# Mutating a nanobody against a Bacteroidota toxin

The target was a toxin from Bacteroidota, or possibly one domain of it. The binding site combined an acidic, partly hydrophobic loop from E59 to D67, a neighbouring patch formed by R28, K30, M72 and K87, and a surface around Y85, H103 and H107.

Target sequence: MATKDEVESFLAELHAKLKIRDVIYKPRGKNQQTLLDLEITSLQRTKEIESLTVSDYSEGPLDEILDKGTDMWVFGINIKGKEVYIKLSKGIPDGPVICHSFHVAEHKMKYPFKK

Starting nanobody: QVQLQESGGGLVQAGGSLRLSCAASGSILSRYNTGWYRQAPGKEREFVAGISRDGSTVYADSVKGRFTISRDNAKNTVYLQMNSLKPEDTAVYYCAVLVSRVFREYLRDDGYIDYWGQGTQVTVSS

Structure prediction before any mutation:
Amino acid sequence: MATKDEVESFLAELHAKLKIRDVIYKPRGKNQQTLLDLEITSLQRTKEIESLTVSDYSEGPLDEILDKGTDMWVFGINIKGKEVYIKLSKGIPDGPVICHSFHVAEHKMKYPFKK
Amino acid sequence: QVQLQESGGGLVQAGGSLRLSCAASGSILSRYNTGWYRQAPGKEREFVAGISRDGSTVYADSVKGRFTISRDNAKNTVYLQMNSLKPEDTAVYYCAVLVSRVFREYLRDDGYIDYWGQGTQVTVSS
Repeated sequence: MATKDEVESFLAELHAKLKIRDVIYKPRGKNQQTLLDLEITSLQRTKEIESLTVSDYSEGPLDEILDKGTDMWVFGINIKGKEVYIKLSKGIPDGPVICHSFHVAEHKMKYPFKK
Repeated sequence: QVQLQESGGGLVQAGGSLRLSCAASGSILSRYNTGWYRQAPGKEREFVAGISRDGSTVYADSVKGRFTISRDNAKNTVYLQMNSLKPEDTAVYYCAVLVSRVFREYLRDDGYIDYWGQGTQVTVSS
């Protein structure tokens, strides 16, 4: 589990990267179905990611030793009354942010830093 | 890129047994959650069994009592022991990993799976 300061650092880096790089969304059916279920656009989805705060943190970093890749981080937000599970990696330097998951959470999430 | 490799599939007579293995380099299988899914021709992929990173296990009702999932952390390998096999167990079996420390319940939903193996065929003759 990350400290609050580590989450703040991740989000600062994420937000800075998003000013100049795109988000790549893994081609999962649940990711696309969530846009339909919530009646939001892909642009609105990206804006939700850009607006993540420490309060939204749920777990991470989750490292991938085999790939030496960017760690995965999990956040949760409420969109139109539904809890949404978001799993992100910063991506390689100069590469896009990777969104592994963006879909309605089917189980309650935990938020270590939510007041 | 994470690579998961299944092995141990084959042809077996009804009532027989097989042991499937899922191997990965590194420690991903000991650090996160691993499940087995299966897909028969013309059917949707379905959950079979899971082992969480803390060692707790869960099974689909159709295999409970016949299949046992286990993990050997030293070998970074997860096993599915399949006993009392029936023709309806015929399918391609897939190893699946959910990269999470706290959301083990999501292992039952293939939409949350981060990594999939290539699959190994199990055929149970009557």

All effects here were computed, with each verdict resting on a predicted structure of the interface and none on an experiment. Numbering is sequential along each chain, without an antibody scheme. Every mutation was in the nanobody, and each mutant was compared with the parent sequence, the best design up to that point.

## Along the toxin's acidic loop

The first mutant combined V58->I in CDR2, where valine made no steady contact, with R101->K in CDR3. R101 had packed on the toxin's L62 and hydrogen-bonded to its P61 backbone and, through its own backbone, to E59. The modelled interface improved, and both mutations were kept. K101 lost only the P61 bond, I58 stayed out of contact, and the nanobody's Y32 gained packing on the toxin's I65. Neither mutation could be credited alone.

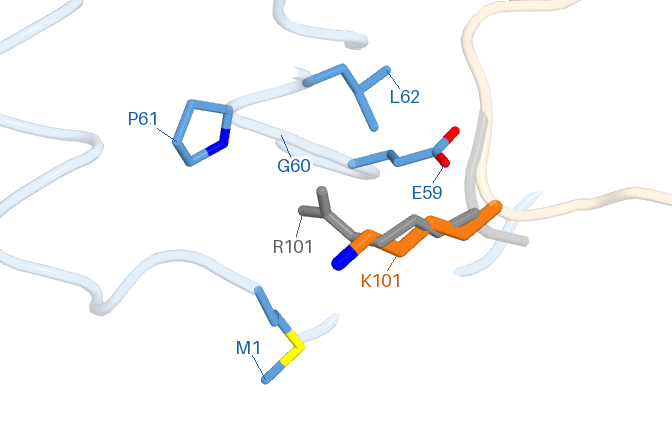
R101->K near the toxin's E59, P61 and L62, with the old side chain gray, the new one orange and target residues blue. Dashes in these pictures mark polar contacts in a single prediction; some don't hold up in repeat predictions, and the text doesn't count them.

V99->F enlarged a CDR3 residue that lay against the toxin's L62 and M72 and made a backbone hydrogen bond to K87. The mutation was predicted to be strongly deleterious. The model found no reliable binding position, perhaps because the ring overfilled a space that suited valine.

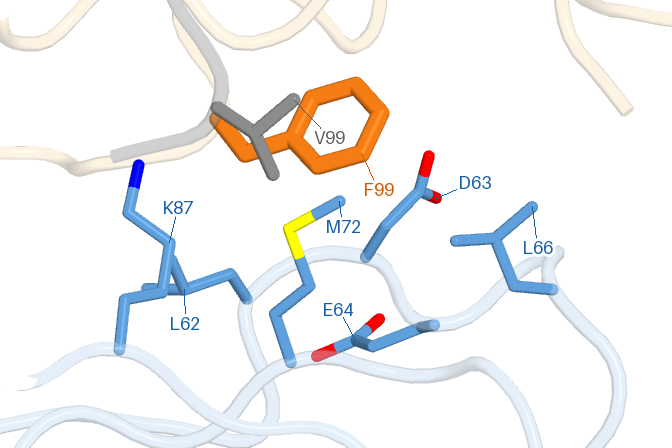
V99->F among the toxin's L62, M72 and K87.

## Across the aromatic and charged contacts

Y32->I and Y112->H were introduced together. In CDR1, Y32 had packed along the toxin's D63, I65 and L66, with hydrogen bonds to that loop's backbone. In CDR3, Y112 had rested on the toxin's Y85, H103, E106 and H107 and bonded to the E106 backbone. The modelled interface deteriorated sharply, and the placement became uncertain. Isoleucine has no hydroxyl and histidine has less reach, so either could have been responsible.

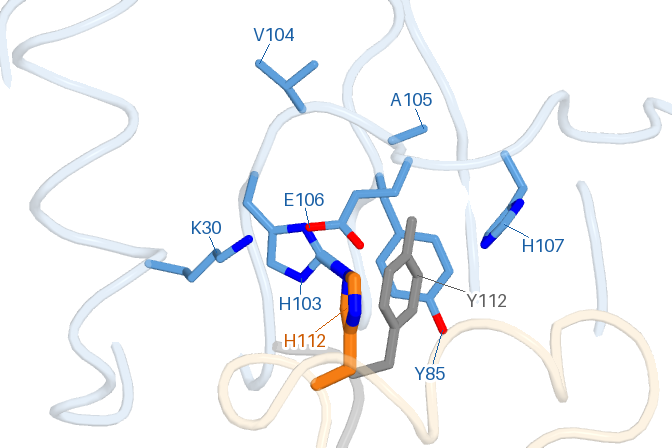
Y112->H beside the toxin's Y85, H103, E106 and H107.

The next mutant paired Y112->L, at the same aromatic contact, with D114->K, replacing an aspartate that formed salt bridges with the toxin's R28 and K87. It was a far poorer predicted binder, with no dependable docking. Lysine would have faced like charges and leucine lacked the ring and hydroxyl, but their effects could not be separated.

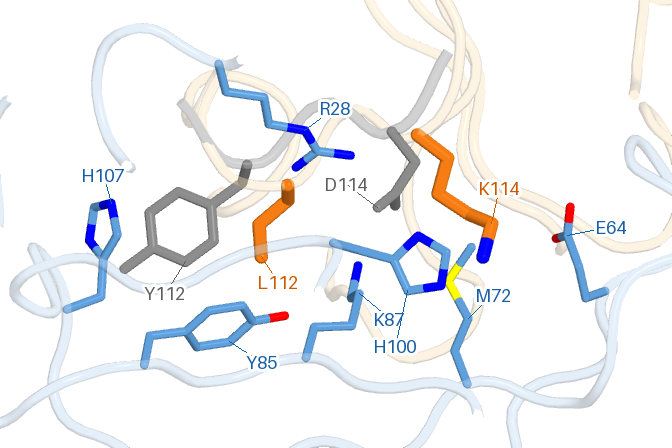
D114->K and Y112->L overlaid on the parent's pose, near the toxin's R28, Y85, K87 and H107.

Y32->R changed only the CDR1 tyrosine lying along the toxin's D63, I65 and L66. It was predicted to diminish binding greatly, and the complex was left ill-defined. Although acidic residues were nearby, a flexible cation apparently could not replace a flat ring against the hydrophobic side chains.

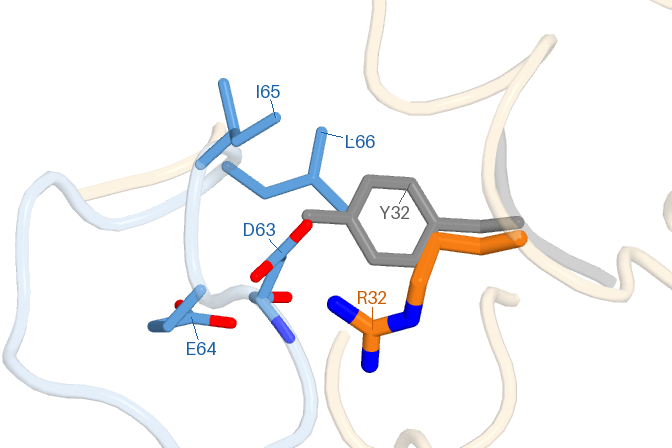
Y32->R overlaid on the parent's pose, beside the toxin's D63, I65 and L66.

## CDR3 between E59 and E64

K101->N shortened the residue that touched the toxin's L62 and bonded through its backbone to E59. The mutation was predicted to be beneficial and entered the parent sequence. Asparagine kept the E59 bond and gave up the L62 packing. This suggested that the backbone mattered more here than a long, positive side chain, though the contacts did not explain the gain itself.

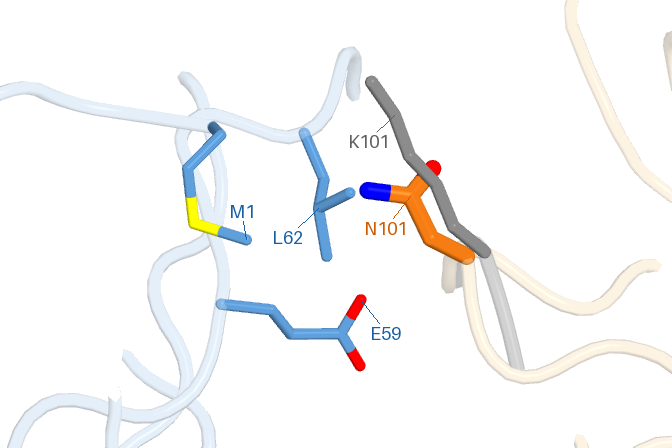
K101->N near the toxin's E59 and L62.

Y115->S removed a ring that packed on the toxin's E64, I65, L66 and M72, from a residue that also hydrogen-bonded to E64. Predicted binding fell steeply, and no convincing arrangement emerged. Serine retained a hydroxyl but was probably too short to reach E64 or cover the hydrophobic surface.

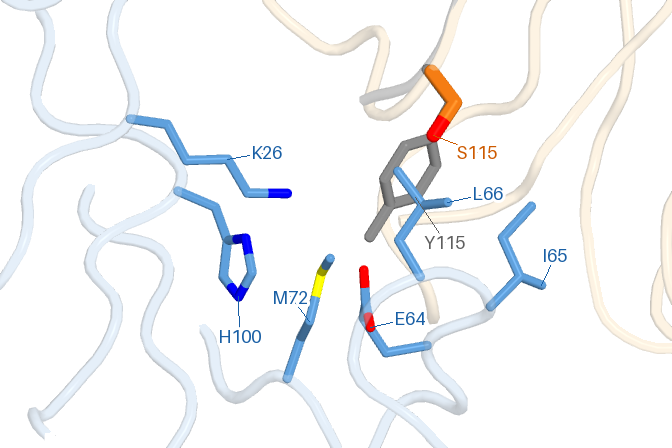
Y115->S overlaid on the parent's pose, near the toxin's E64, I65, L66 and M72.

D114->N and Y115->G altered both that tyrosine and the aspartate bridging the toxin's R28 and K87. The modelled interface deteriorated severely, leaving the nanobody without a clear position. Given the serine result, losing the ring may have been enough, so the cost of neutralising the aspartate remained unknown.

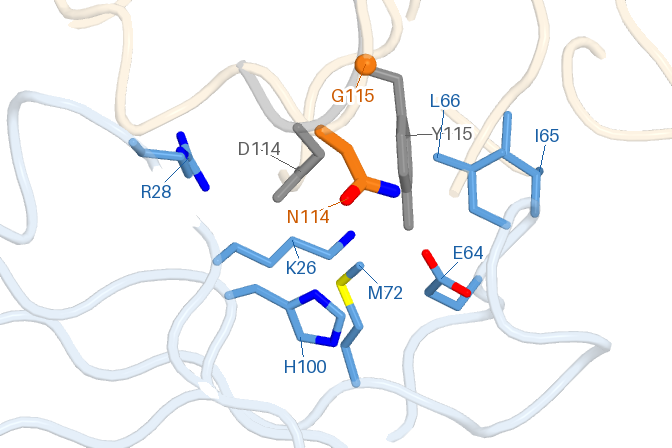
D114->N and Y115->G overlaid on the parent's pose, near the toxin's R28, E64, L66 and M72.

## The body and edges of CDR3

L107->F changed a residue with no persistent contact with the toxin. The mutant was a better predicted binder and became the parent sequence. F107 made no steady contact either, and a hydrogen bond from the nanobody's D109 to the toxin's H107 disappeared. The ring may have supported the shape of CDR3, but the contacts offered no explanation.

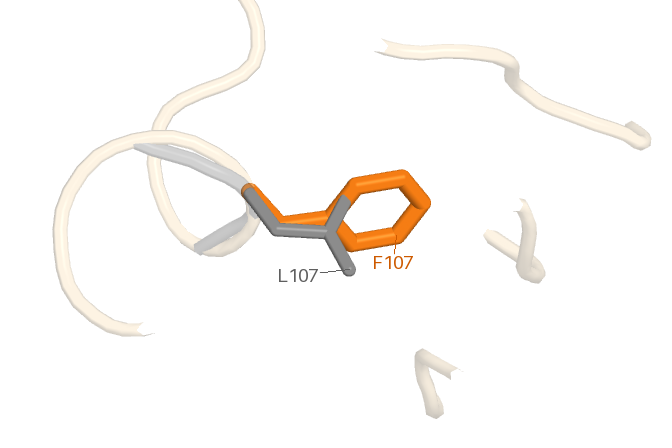
L107->F, with no target residue close enough to be drawn.

S100->K replaced a serine that hydrogen-bonded to the toxin's E59. The mutation was predicted to be highly deleterious, and the model could not place the nanobody reliably. Lysine offered a complementary charge, but was probably too long for a partner already within serine's reach.

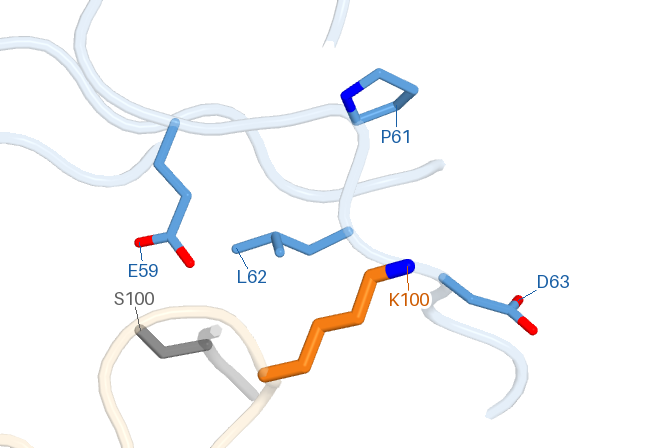
S100->K overlaid on the parent's pose, near the toxin's E59, P61 and L62.

I113->W enlarged a residue that only grazed the toxin's R28. It was predicted to diminish binding substantially. W113 made a backbone hydrogen bond to R28, while the nanobody's E105 traded packing on the toxin's H107 for a backbone bond, and its D109 came close to the like-charged E106 of the toxin. These shifts suggested that the bulky indole had disturbed the loop, though they hardly accounted for so large a loss.

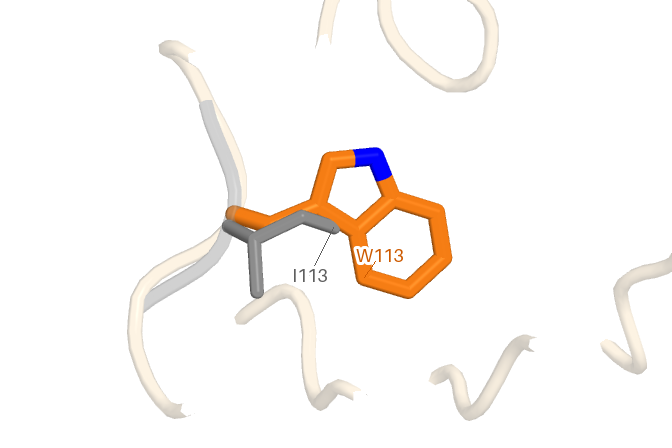
I113->W, with no target residue near enough to appear.

V99->G stripped away the side chain that sat against the toxin's L62 and M72. This was a much poorer predicted binder, with no well-defined complex. Glycine presumably left a gap and loosened the backbone. Taken with the phenylalanine result, this pointed to a narrow size preference.

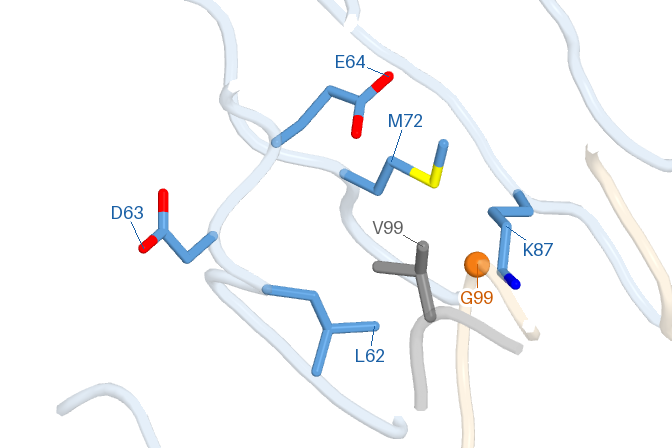
V99->G overlaid on the parent's pose, near the toxin's L62, M72 and K87.

## The polar rim

D109->M removed the carboxylate paired with the toxin's K30. The modelled interface deteriorated. Methionine packed on the toxin's E106 and H107 instead, while the nanobody's Y106 and Y112 lost their packing on H107 and its R31 lost a salt bridge to the toxin's D63. The new nonpolar contact seemed a poor exchange for the ion pair and the packing it displaced.

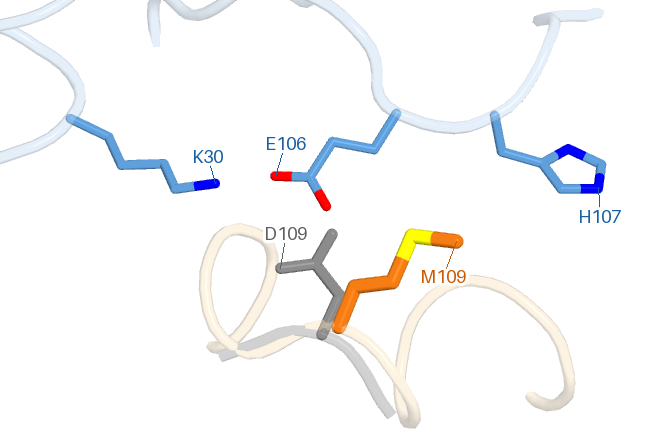
D109->M near the toxin's K30, E106 and H107.

Y115->W exchanged the tyrosine that bonded to the toxin's E64 and packed on E64, L66 and M72. It was predicted to be deleterious, though less so than serine. Tryptophan touched E64, L66 and D67 but lost the hydrogen bond and M72, and the nanobody's D114 no longer packed on the toxin's K87. Aromatic bulk apparently preserved the docking, while tyrosine's shape and hydroxyl fitted better.

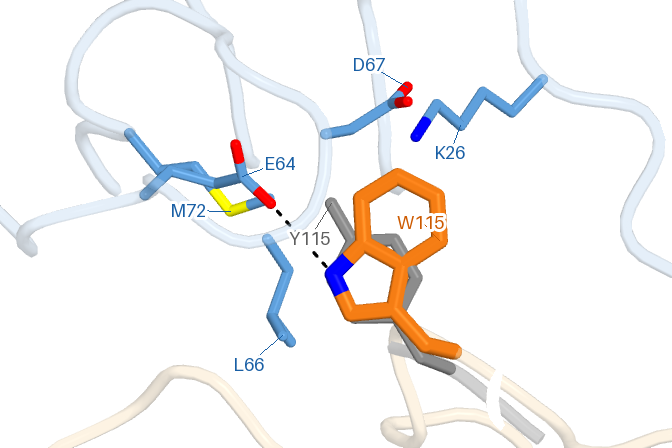
Y115->W among the toxin's E64, L66, D67 and M72.

N101->Y and Y106->R were combined. N101 had made the backbone bond to the toxin's E59, and Y106 had packed on its Y85 and H107. The mutant was a poorer predicted binder. Y101 kept the E59 bond and added contacts with P61 and L62, while R106 formed a salt bridge to E59 and retained Y85 but lost H107. The added contacts did not help overall, and the cost could not be assigned to either mutation.

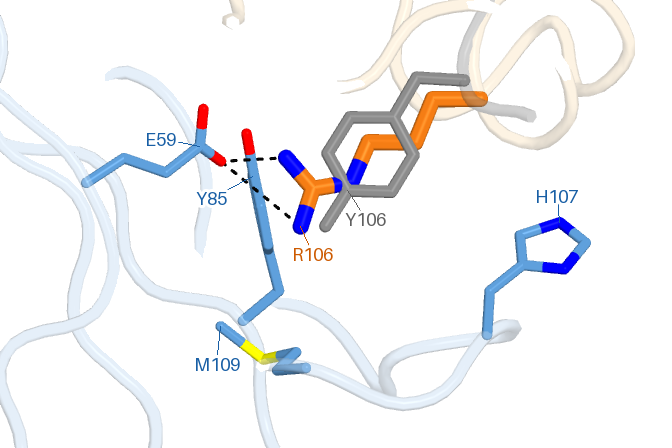
Y106->R near the toxin's E59, Y85 and H107.

D109->R and D114->T replaced the aspartates that paired, respectively, with the toxin's K30 and with its R28 and K87. The modelled interface deteriorated drastically, and no trustworthy placement remained. Arginine probably repelled K30 and threonine could form no salt bridge, but their shares of the loss were unresolved.

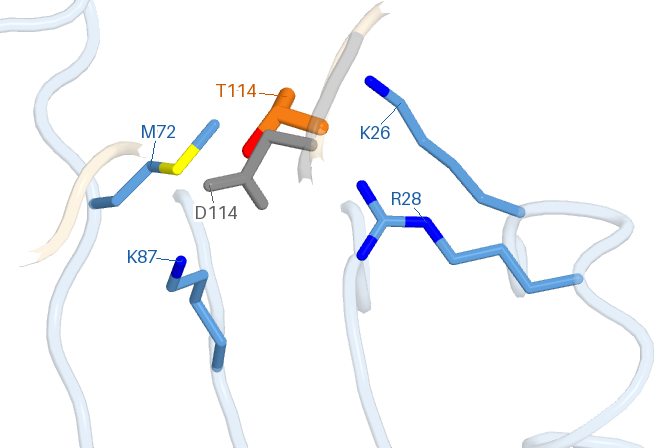
D114->T overlaid on the parent's pose, near the toxin's R28, M72 and K87.

## The interface as a whole

The best design carried V58->I, R101->N (by way of lysine) and L107->F. It had a confidently modelled interface and was a far better predicted binder than the starting nanobody.

Final sequence: QVQLQESGGGLVQAGGSLRLSCAASGSILSRYNTGWYRQAPGKEREFVAGISRDGSTIYADSVKGRFTISRDNAKNTVYLQMNSLKPEDTAVYYCAVLVSNVFREYFRDDGYIDYWGQGTQVTVSS

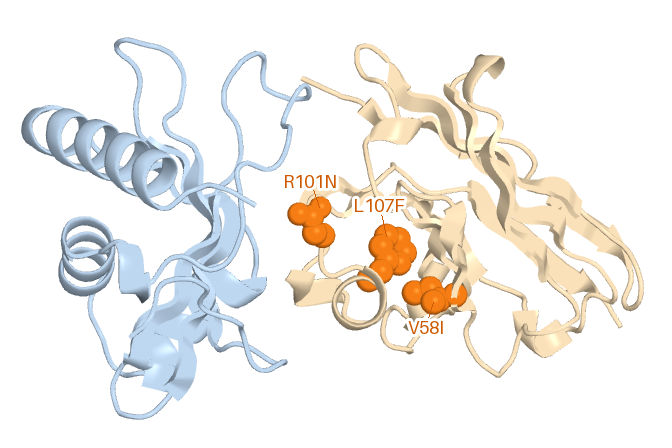
The final complex, with the toxin pale blue, the nanobody pale orange and side chains that differ from the start as orange spheres.

The predictions favored a compact hydrophobic residue at nanobody position 99 against the toxin's L62 and M72, a small hydrogen-bond donor at 100 for E59, and tyrosines at 32 and 115 along the acidic loop. They favored a carboxylate at 109 facing the toxin's K30. The best design also kept the nanobody's D114 between the toxin's R28 and K87, and its Y106 and Y112 against Y85 and H107, although these were only changed alongside other residues.

The predicted gains came from mutants that altered position 101, which bound through its backbone, or residues outside the contact surface. The models argued against trimming the central side chains, adding bulk at nanobody positions 99 or 113, and placing long cations at 32 or 100 simply because the toxin's loop was acidic.